# Nanobody edits against a *Prevotella* DUF3781 domain-containing protein

The target, a DUF3781 domain-containing protein from *Prevotella* (possibly one domain of it): MIIEKLCYTELVYDRINRKLGLHLSPHEIESFVSEIIESTDDAHIQKRGKNYYVTNDAAHVRIRVNSFKYGVITVDII

The starting nanobody, numbered sequentially rather than by an antibody scheme: QVQLQESGGGLVQAGGSLRLSCTTSGLLRGILNVSWFRQAPGEEREFVGAIRLLRGTTDYADSVKGRFTISRDNAKNTFYLQMNSLKTEDTAVYYCAAGAGSRIRSPESYDYWGQGTQVTVSS

Predicted starting complex, target first:
Amino acid sequence: MIIEKLCYTELVYDRINRKLGLHLSPHEIESFVSEIIESTDDAHIQKRGKNYYVTNDAAHVRIRVNSFKYGVITVDII
Amino acid sequence: QVQLQESGGGLVQAGGSLRLSCTTSGLLRGILNVSWFRQAPGEEREFVGAIRLLRGTTDYADSVKGRFTISRDNAKNTFYLQMNSLKTEDTAVYYCAAGAGSRIRSPESYDYWGQGTQVTVSS
């Protein structure tokens, strides 16, 4: 549901790779984000202000997504 | 970043069993898959099996399916490869690898690799 609405800017791919310390292609980054969101229990998806925060403790990451346009903002290591 | 160390290799008789360990230097942050590959002399690295960390599901090469099992001990930051019914064709250096690439059977999907441990199966 959120996954179907996600959008990505060209700059976010480089940002996500830098944050993760990985070298994923744009397609692989989109698959990574989708897999994290799909495997994250709804209780760990929280709206704070204008953003959704998807927190996945098993993968030690948090994804920020704009709640209005569903733009992926970043991935953080937690 | 992440360091991986394999152990448990050695010499074993055909039909025997051996368990390999892959210990990580810490938490696998932003990693989705851990896998085992092997390489015999003069051959390319061959996929053995993988575990998807988020779902806990496993995938195995046909040549080892039913004989090899991957498991995880989170308290010890360790992944295991249990190898049963060993054959001489299983002789190789075994590597563990960690990454988040989408093609879990391909070496390019893995950013972190151990140094390898030798398994030799004698007839």

All structures here are model-generated, and the effects on binding are predicted from them, not measured.

## CDR3 and the target's helical surface

With the starting nanobody as the reference, what does Gly101→Phe do in CDR3?

Prediction: The mutant is far less likely to bind, by the model. Gly101 only grazes the target's Leu24 and Glu28, and with phenylalanine there the model finds no convincing way to dock the nanobody. The ring may have no room, or the loop may need a backbone shape that glycine adopts easily.

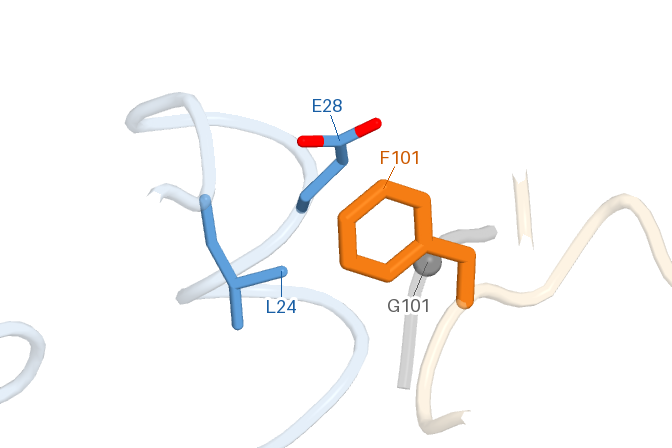
Gly101→Phe near the target's Leu24 and Glu28, with the old side chain gray, the new one orange and target residues blue. These views use one predicted model apiece and draw its polar contacts as dashes; some don't hold up in repeat predictions, and the text doesn't count them.

How does the neighboring edit Ser102→Gly fare?

Prediction: It ranks lower than the reference. Ser102 hydrogen-bonds to the target's Glu28 through its backbone and its side chain. Glycine keeps only the backbone bond, which suggests that a polar side chain is useful here. Serine stays.

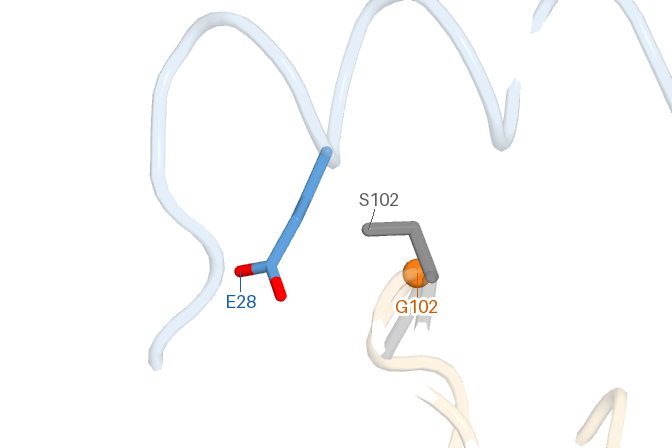
Ser102→Gly beside the target's Glu28.

## CDR1 and the target's strands

What follows from Arg29→Ser + Arg103→Asp, in CDR1 and CDR3 respectively?

Prediction: The ranking is essentially unchanged, and neither edit is kept. Arg29 lies against the target's His60 and Ile77, while serine reaches only Ile77. Arg103 brushes the target's Glu28, and aspartate makes no lasting contact. Elsewhere, the binder's Ser102 settles against Glu28 and its Ala100 leaves the target's Phe32. Neither arginine looks essential, although opposing effects could be cancelling.

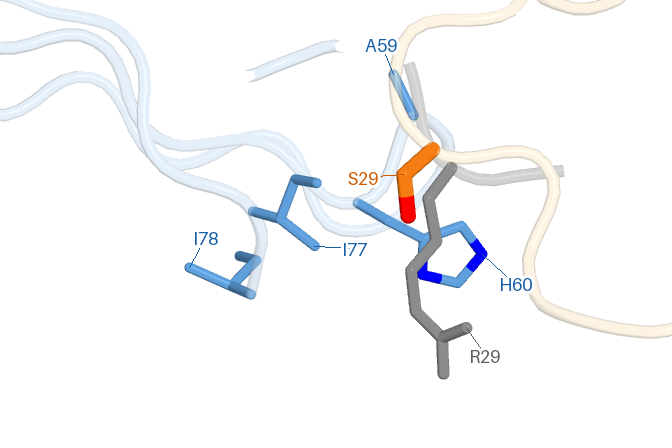
Arg29→Ser with the target's Ala59, His60, Ile77 and Ile78.

What is the effect of Leu27→Thr in CDR1?

Prediction: The modelled interaction gets weaker. The binder's Leu27 rests against the ring of the target's His60, which the shorter, more polar threonine scarcely reaches. Leucine's length and nonpolar surface probably both help, and it remains in place.

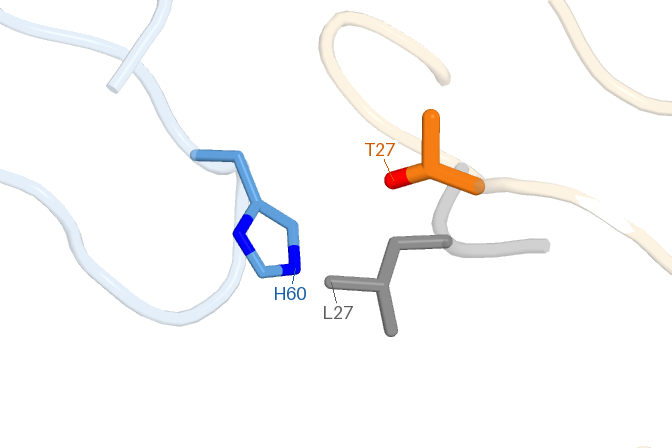
Leu27→Thr beside the target's His60.

How does Arg29→Leu compare with the reference?

Prediction: This mutant ranks much lower. Leucine touches the target's His60 and Ile77 just as arginine does, so the visible losses lie elsewhere. The binder's Gly30 loses its backbone-to-backbone hydrogen bond with the target's Ala59, and its Ser102 loses the backbone bond to Glu28. An edit can evidently preserve its own contacts while disturbing others, perhaps by shifting how the nanobody sits.

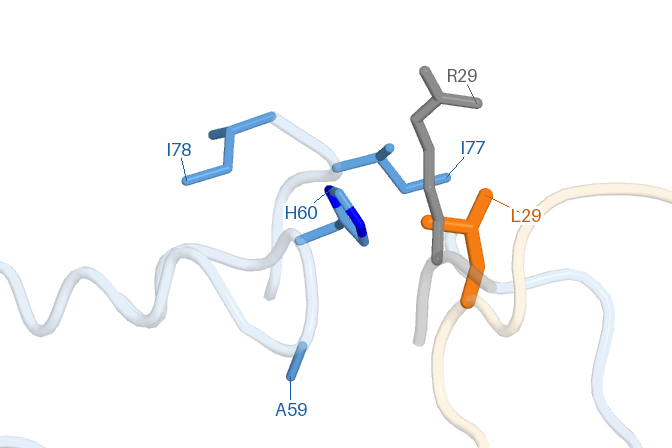
Arg29→Leu with the target's Ala59, His60, Ile77 and Ile78.

## The loops along the target's helical face

What happens with Leu54→Gln in CDR2?

Prediction: The predicted effect is positive, and this mutant becomes the reference. Leu54 lies against the target's Glu35, Ile36, Ser39, Ala58 and Ala59. Glutamine keeps the packing with Glu35 and Ser39, gives up the rest, and hydrogen-bonds to Ser39 and Asn56. Its amide can both donate and accept hydrogen bonds, which seems to suit this partly polar site better than a purely hydrophobic side chain.

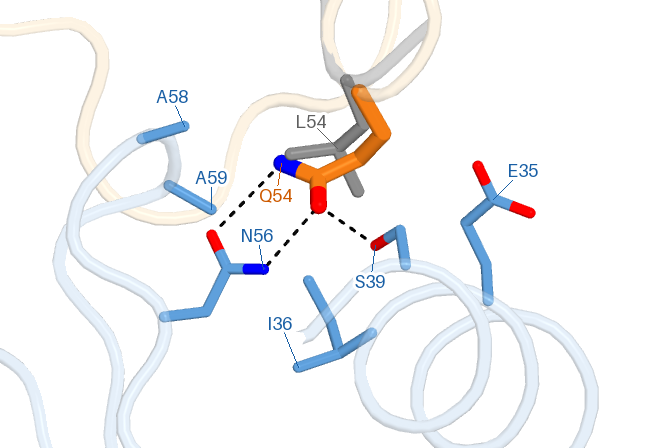
Leu54→Gln among the target's Glu35, Ile36, Ser39, Asn56, Ala58 and Ala59.

How does the CDR1 pair Leu27→Val + Leu32→Asn affect the reference?

Prediction: By the model, binding becomes far less likely. In the reference, the binder's Leu27 covers the target's His60, and its Leu32 meets the target's Phe32 and Glu35. The mutant has no reliable docked arrangement. Shortening one leucine and making the other polar could each cost hydrophobic packing, but their shares cannot be separated. Both leucines stay.

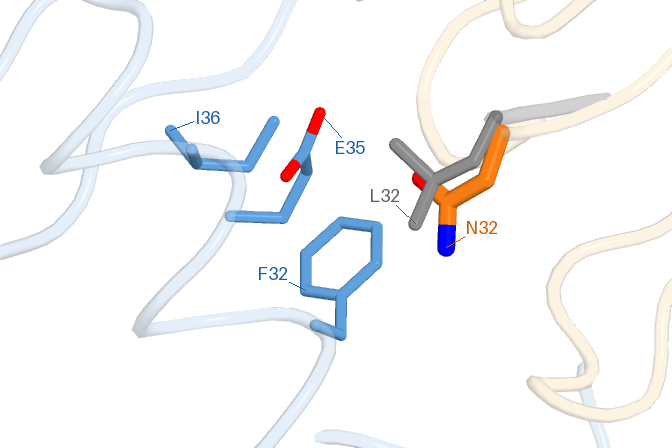
Leu32→Asn, with the mutant laid onto the earlier design's pose, near the target's Phe32, Glu35 and Ile36.

What does Ala100→Leu do in CDR3?

Prediction: The effect is strongly negative in the model. Alanine's methyl group sits against the target's Leu24 and Phe32, and with leucine the nanobody can no longer be placed with confidence. A hydrophobic patch does not always have room for a larger hydrophobic residue. Alanine probably already fills this space, and it is retained.

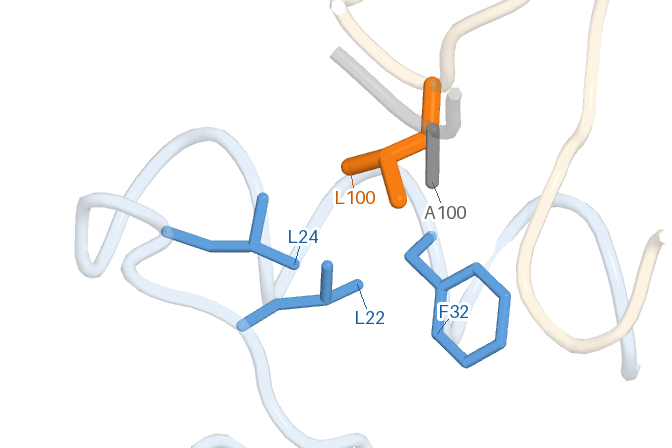
Ala100→Leu near the target's Leu22, Leu24 and Phe32.

## The middle of CDR1

How does Arg29→Pro fare?

Prediction: The modelled interaction gets stronger, so Pro29 joins Gln54 in the reference. Proline keeps the contact with the target's Ile77 and drops the one with His60, so added contacts do not explain the gain. Serine, in its paired mutant, makes the same contact without improving the ranking. Proline's distinguishing feature is a ring that restricts the backbone, and it may hold CDR1 in a suitable shape.

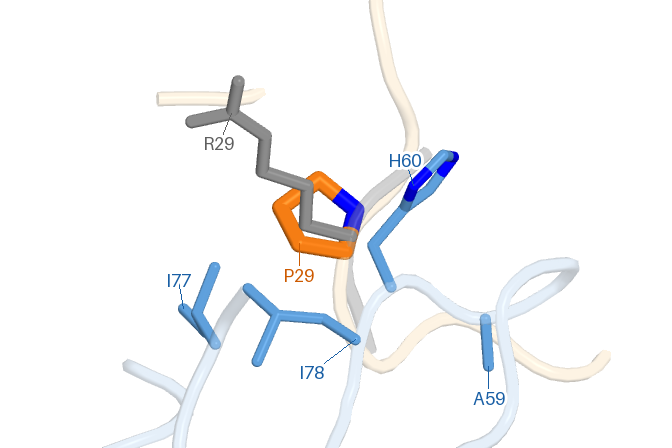
Arg29→Pro with the target's Ala59, His60, Ile77 and Ile78.

What comes of Leu28→Tyr, one position earlier?

Prediction: The mutant ranks lower, and leucine stays. Both side chains merely skim the target's Ala59 and His60, so the aromatic ring adds no packing. The contacts do not account for the drop, which might arise within the loop itself.

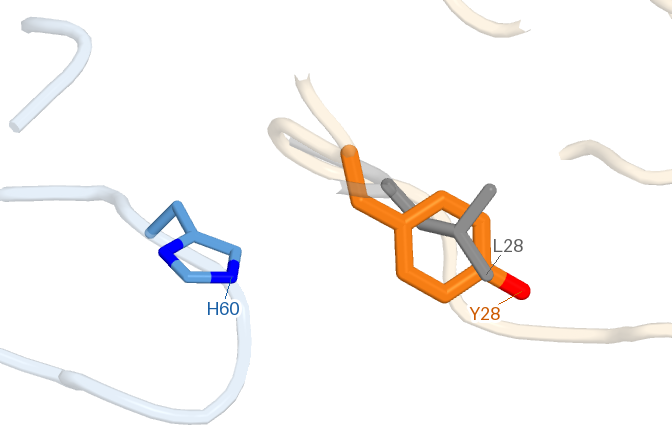
Leu28→Tyr near the target's His60.

## CDR2 and the target's acidic helix

With Pro29 in place, what does the reversal Gln54→Leu do?

Prediction: The predicted effect is negative. Leucine still lies against the target's Glu35 and Ser39 but cannot form glutamine's hydrogen bonds to Ser39 and Asn56. The binder's Leu32 also loses its packing with Glu35, and Arg55 loses its salt bridge to that residue. Glutamine is thus favored with either arginine or proline at binder position 29, possibly because it also helps seat nearby residues. It is kept.

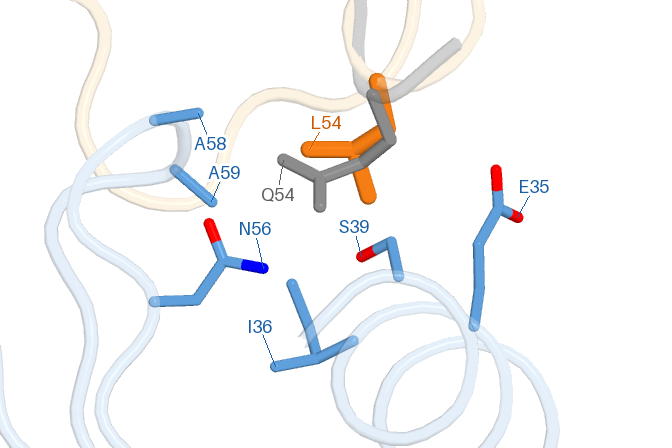
Gln54→Leu among the target's Glu35, Ile36, Ser39, Asn56, Ala58 and Ala59.

What is the effect of Arg55→Lys?

Prediction: The mutant ranks about level with the reference, which keeps arginine. Arg55 forms salt bridges with the target's Glu35 and Glu38, whereas lysine holds no steady contact. Those bridges may contribute little, as is common for charge pairs exposed to water. Alternatively, lysine's positive charge may attract the acidic helix without a fixed partner.

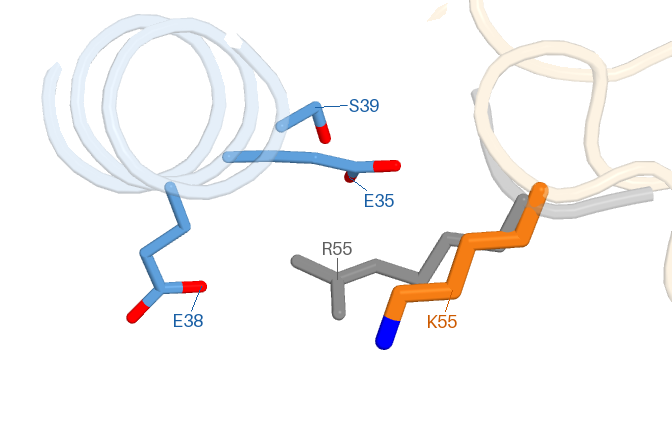
Arg55→Lys near the target's Glu35, Glu38 and Ser39.

How does Pro29→Arg + Arg55→Met, spanning CDR1 and CDR2, compare?

Prediction: The modelled interaction gets much weaker, and both edits are dropped. Arg29 regains the target's His60 alongside Ile77, but uncharged Met55 loses the bridges to Glu35 and Glu38 and finds no lasting partner. The binder's Asp111 also loses a hydrogen bond to the target's His23. Arginine has already ranked below proline at position 29. Removing the charge at 55 may add to the loss, but that edit is not tested alone.

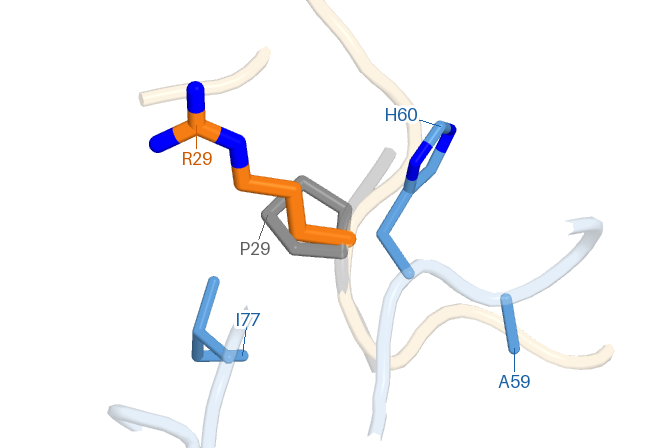
Pro29→Arg with the target's Ala59, His60 and Ile77.

What happens with Gln54→Lys + Asp111→Glu, in CDR2 and CDR3?

Prediction: The mutant is much less likely to bind, by the model, and the reference stands. Gln54 hydrogen-bonds to the target's Ser39 and Asn56, while Asp111 lies against Leu22 and bonds to the backbone and side chain of His23. With both replaced, no dependable complex emerges. Lysine cannot accept hydrogen bonds as an amide does, and glutamate reaches farther than aspartate. Either change could be responsible.

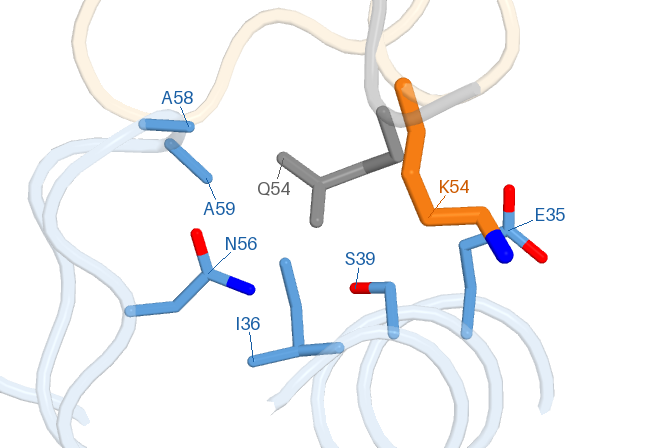
Gln54→Lys among the target's Glu35, Ile36, Ser39, Asn56, Ala58 and Ala59.

## CDR3 and CDR1 on the helices and strands

What does Leu28→Pro + Ser102→Ile do?

Prediction: It ranks far lower and is set aside. In the reference, the binder's Leu28 hardly meets the target's Ala59 and His60, while Ser102 nestles against Glu28 and bonds to it through the backbone. The mutant's position on the target is too uncertain to assign contacts. Proline might distort CDR1, or the branched, nonpolar isoleucine might crowd a polar site. The pair cannot distinguish these explanations.

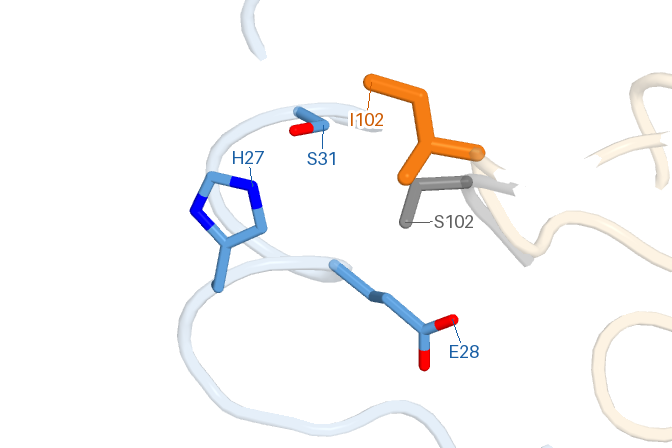
Ser102→Ile, with the mutant laid onto the earlier design's pose, near the target's His27, Glu28 and Ser31.

How does the CDR3 pair Ser102→Asp + Asp111→Ser fare?

Prediction: This mutant is more likely to bind, by the model, and both edits enter the reference. Asp102 trades serine's packing and backbone bond with the target's Glu28 for a hydrogen bond to His27, although it sits close to Glu28's like charge. Ser111 gives up aspartate's bonds to the target's His23 and only brushes Leu22. The new His27 bond may help, as may moving a negative charge along the loop. The gain belongs to the pair, and the listed contacts do not fully explain it.

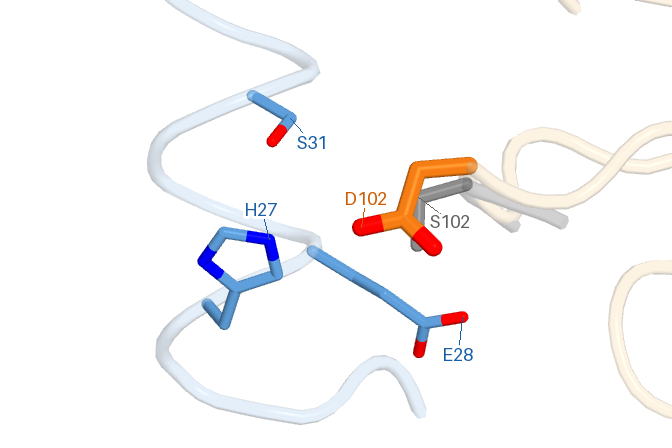
Ser102→Asp near the target's His27, Glu28 and Ser31.

What follows from Leu28→Trp in CDR1?

Prediction: The predicted effect is negative, so leucine remains. Tryptophan, like leucine, makes only glancing contact with the target's Ala59 and His60, and the binder's Leu27 now loses its packing on His60. Together with the tyrosine result, this suggests that a large ring here unsettles the loop without gaining any grip.

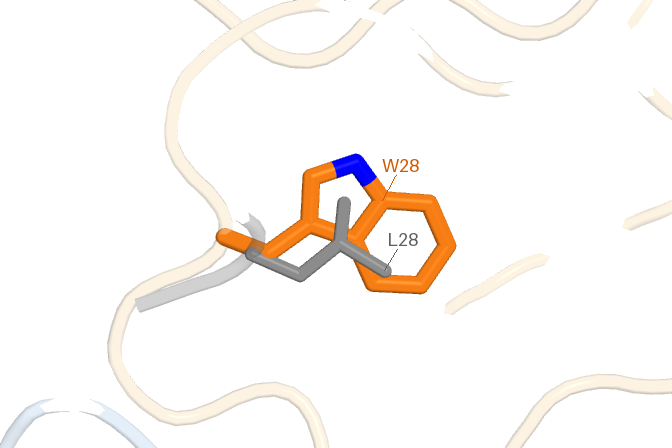
Leu28→Trp, with no target residue close enough to be drawn.

## What this target wants from a binder

The best design carries Arg29→Pro + Leu54→Gln + Ser102→Asp + Asp111→Ser. It ranks far higher than the starting nanobody, and its interface is predicted with confidence.

Its sequence: QVQLQESGGGLVQAGGSLRLSCTTSGLLPGILNVSWFRQAPGEEREFVGAIRLQRGTTDYADSVKGRFTISRDNAKNTFYLQMNSLKTEDTAVYYCAAGAGDRIRSPESYSYWGQGTQVTVSS

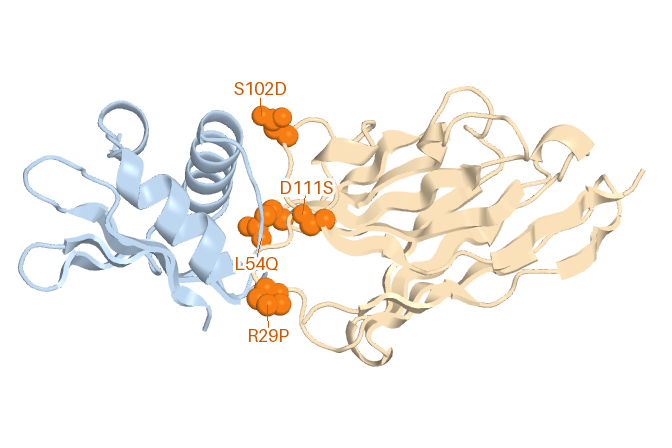
The whole final complex, with the target pale blue, the binder pale orange and the side chains that differ from the start as orange spheres.

In CDR1, the predictions favor leucine at binder position 27, against the target's His60, and proline at 29, against Ile77. The binder's Gly30 supplies a backbone hydrogen bond to the target's Ala59. Its Leu32 covers the target's Phe32 and Glu35, though that leucine is never varied alone.

In CDR2, they favor glutamine at 54, whose amide meets the target's Ser39 and Asn56. At 55, arginine pairs with the target's Glu35 and Glu38, but lysine does about as well.

In CDR3, they favor small residues: Ala100 against the target's Leu24 and Phe32, followed by Gly101. Position 102 appears to suit a short polar side chain, with aspartate facing the target's His27 preferred when accompanied by Ser111. The binder's Tyr112 packs against the target's Leu22 in the final model, but is untested.

The predictions argue against bulk at binder positions 100 and 101, aromatic rings at 28, threonine at 27, leucine at 29 or 54, and glycine at 102. Overall, they favor a close fit and well-placed polar groups over larger hydrophobic side chains.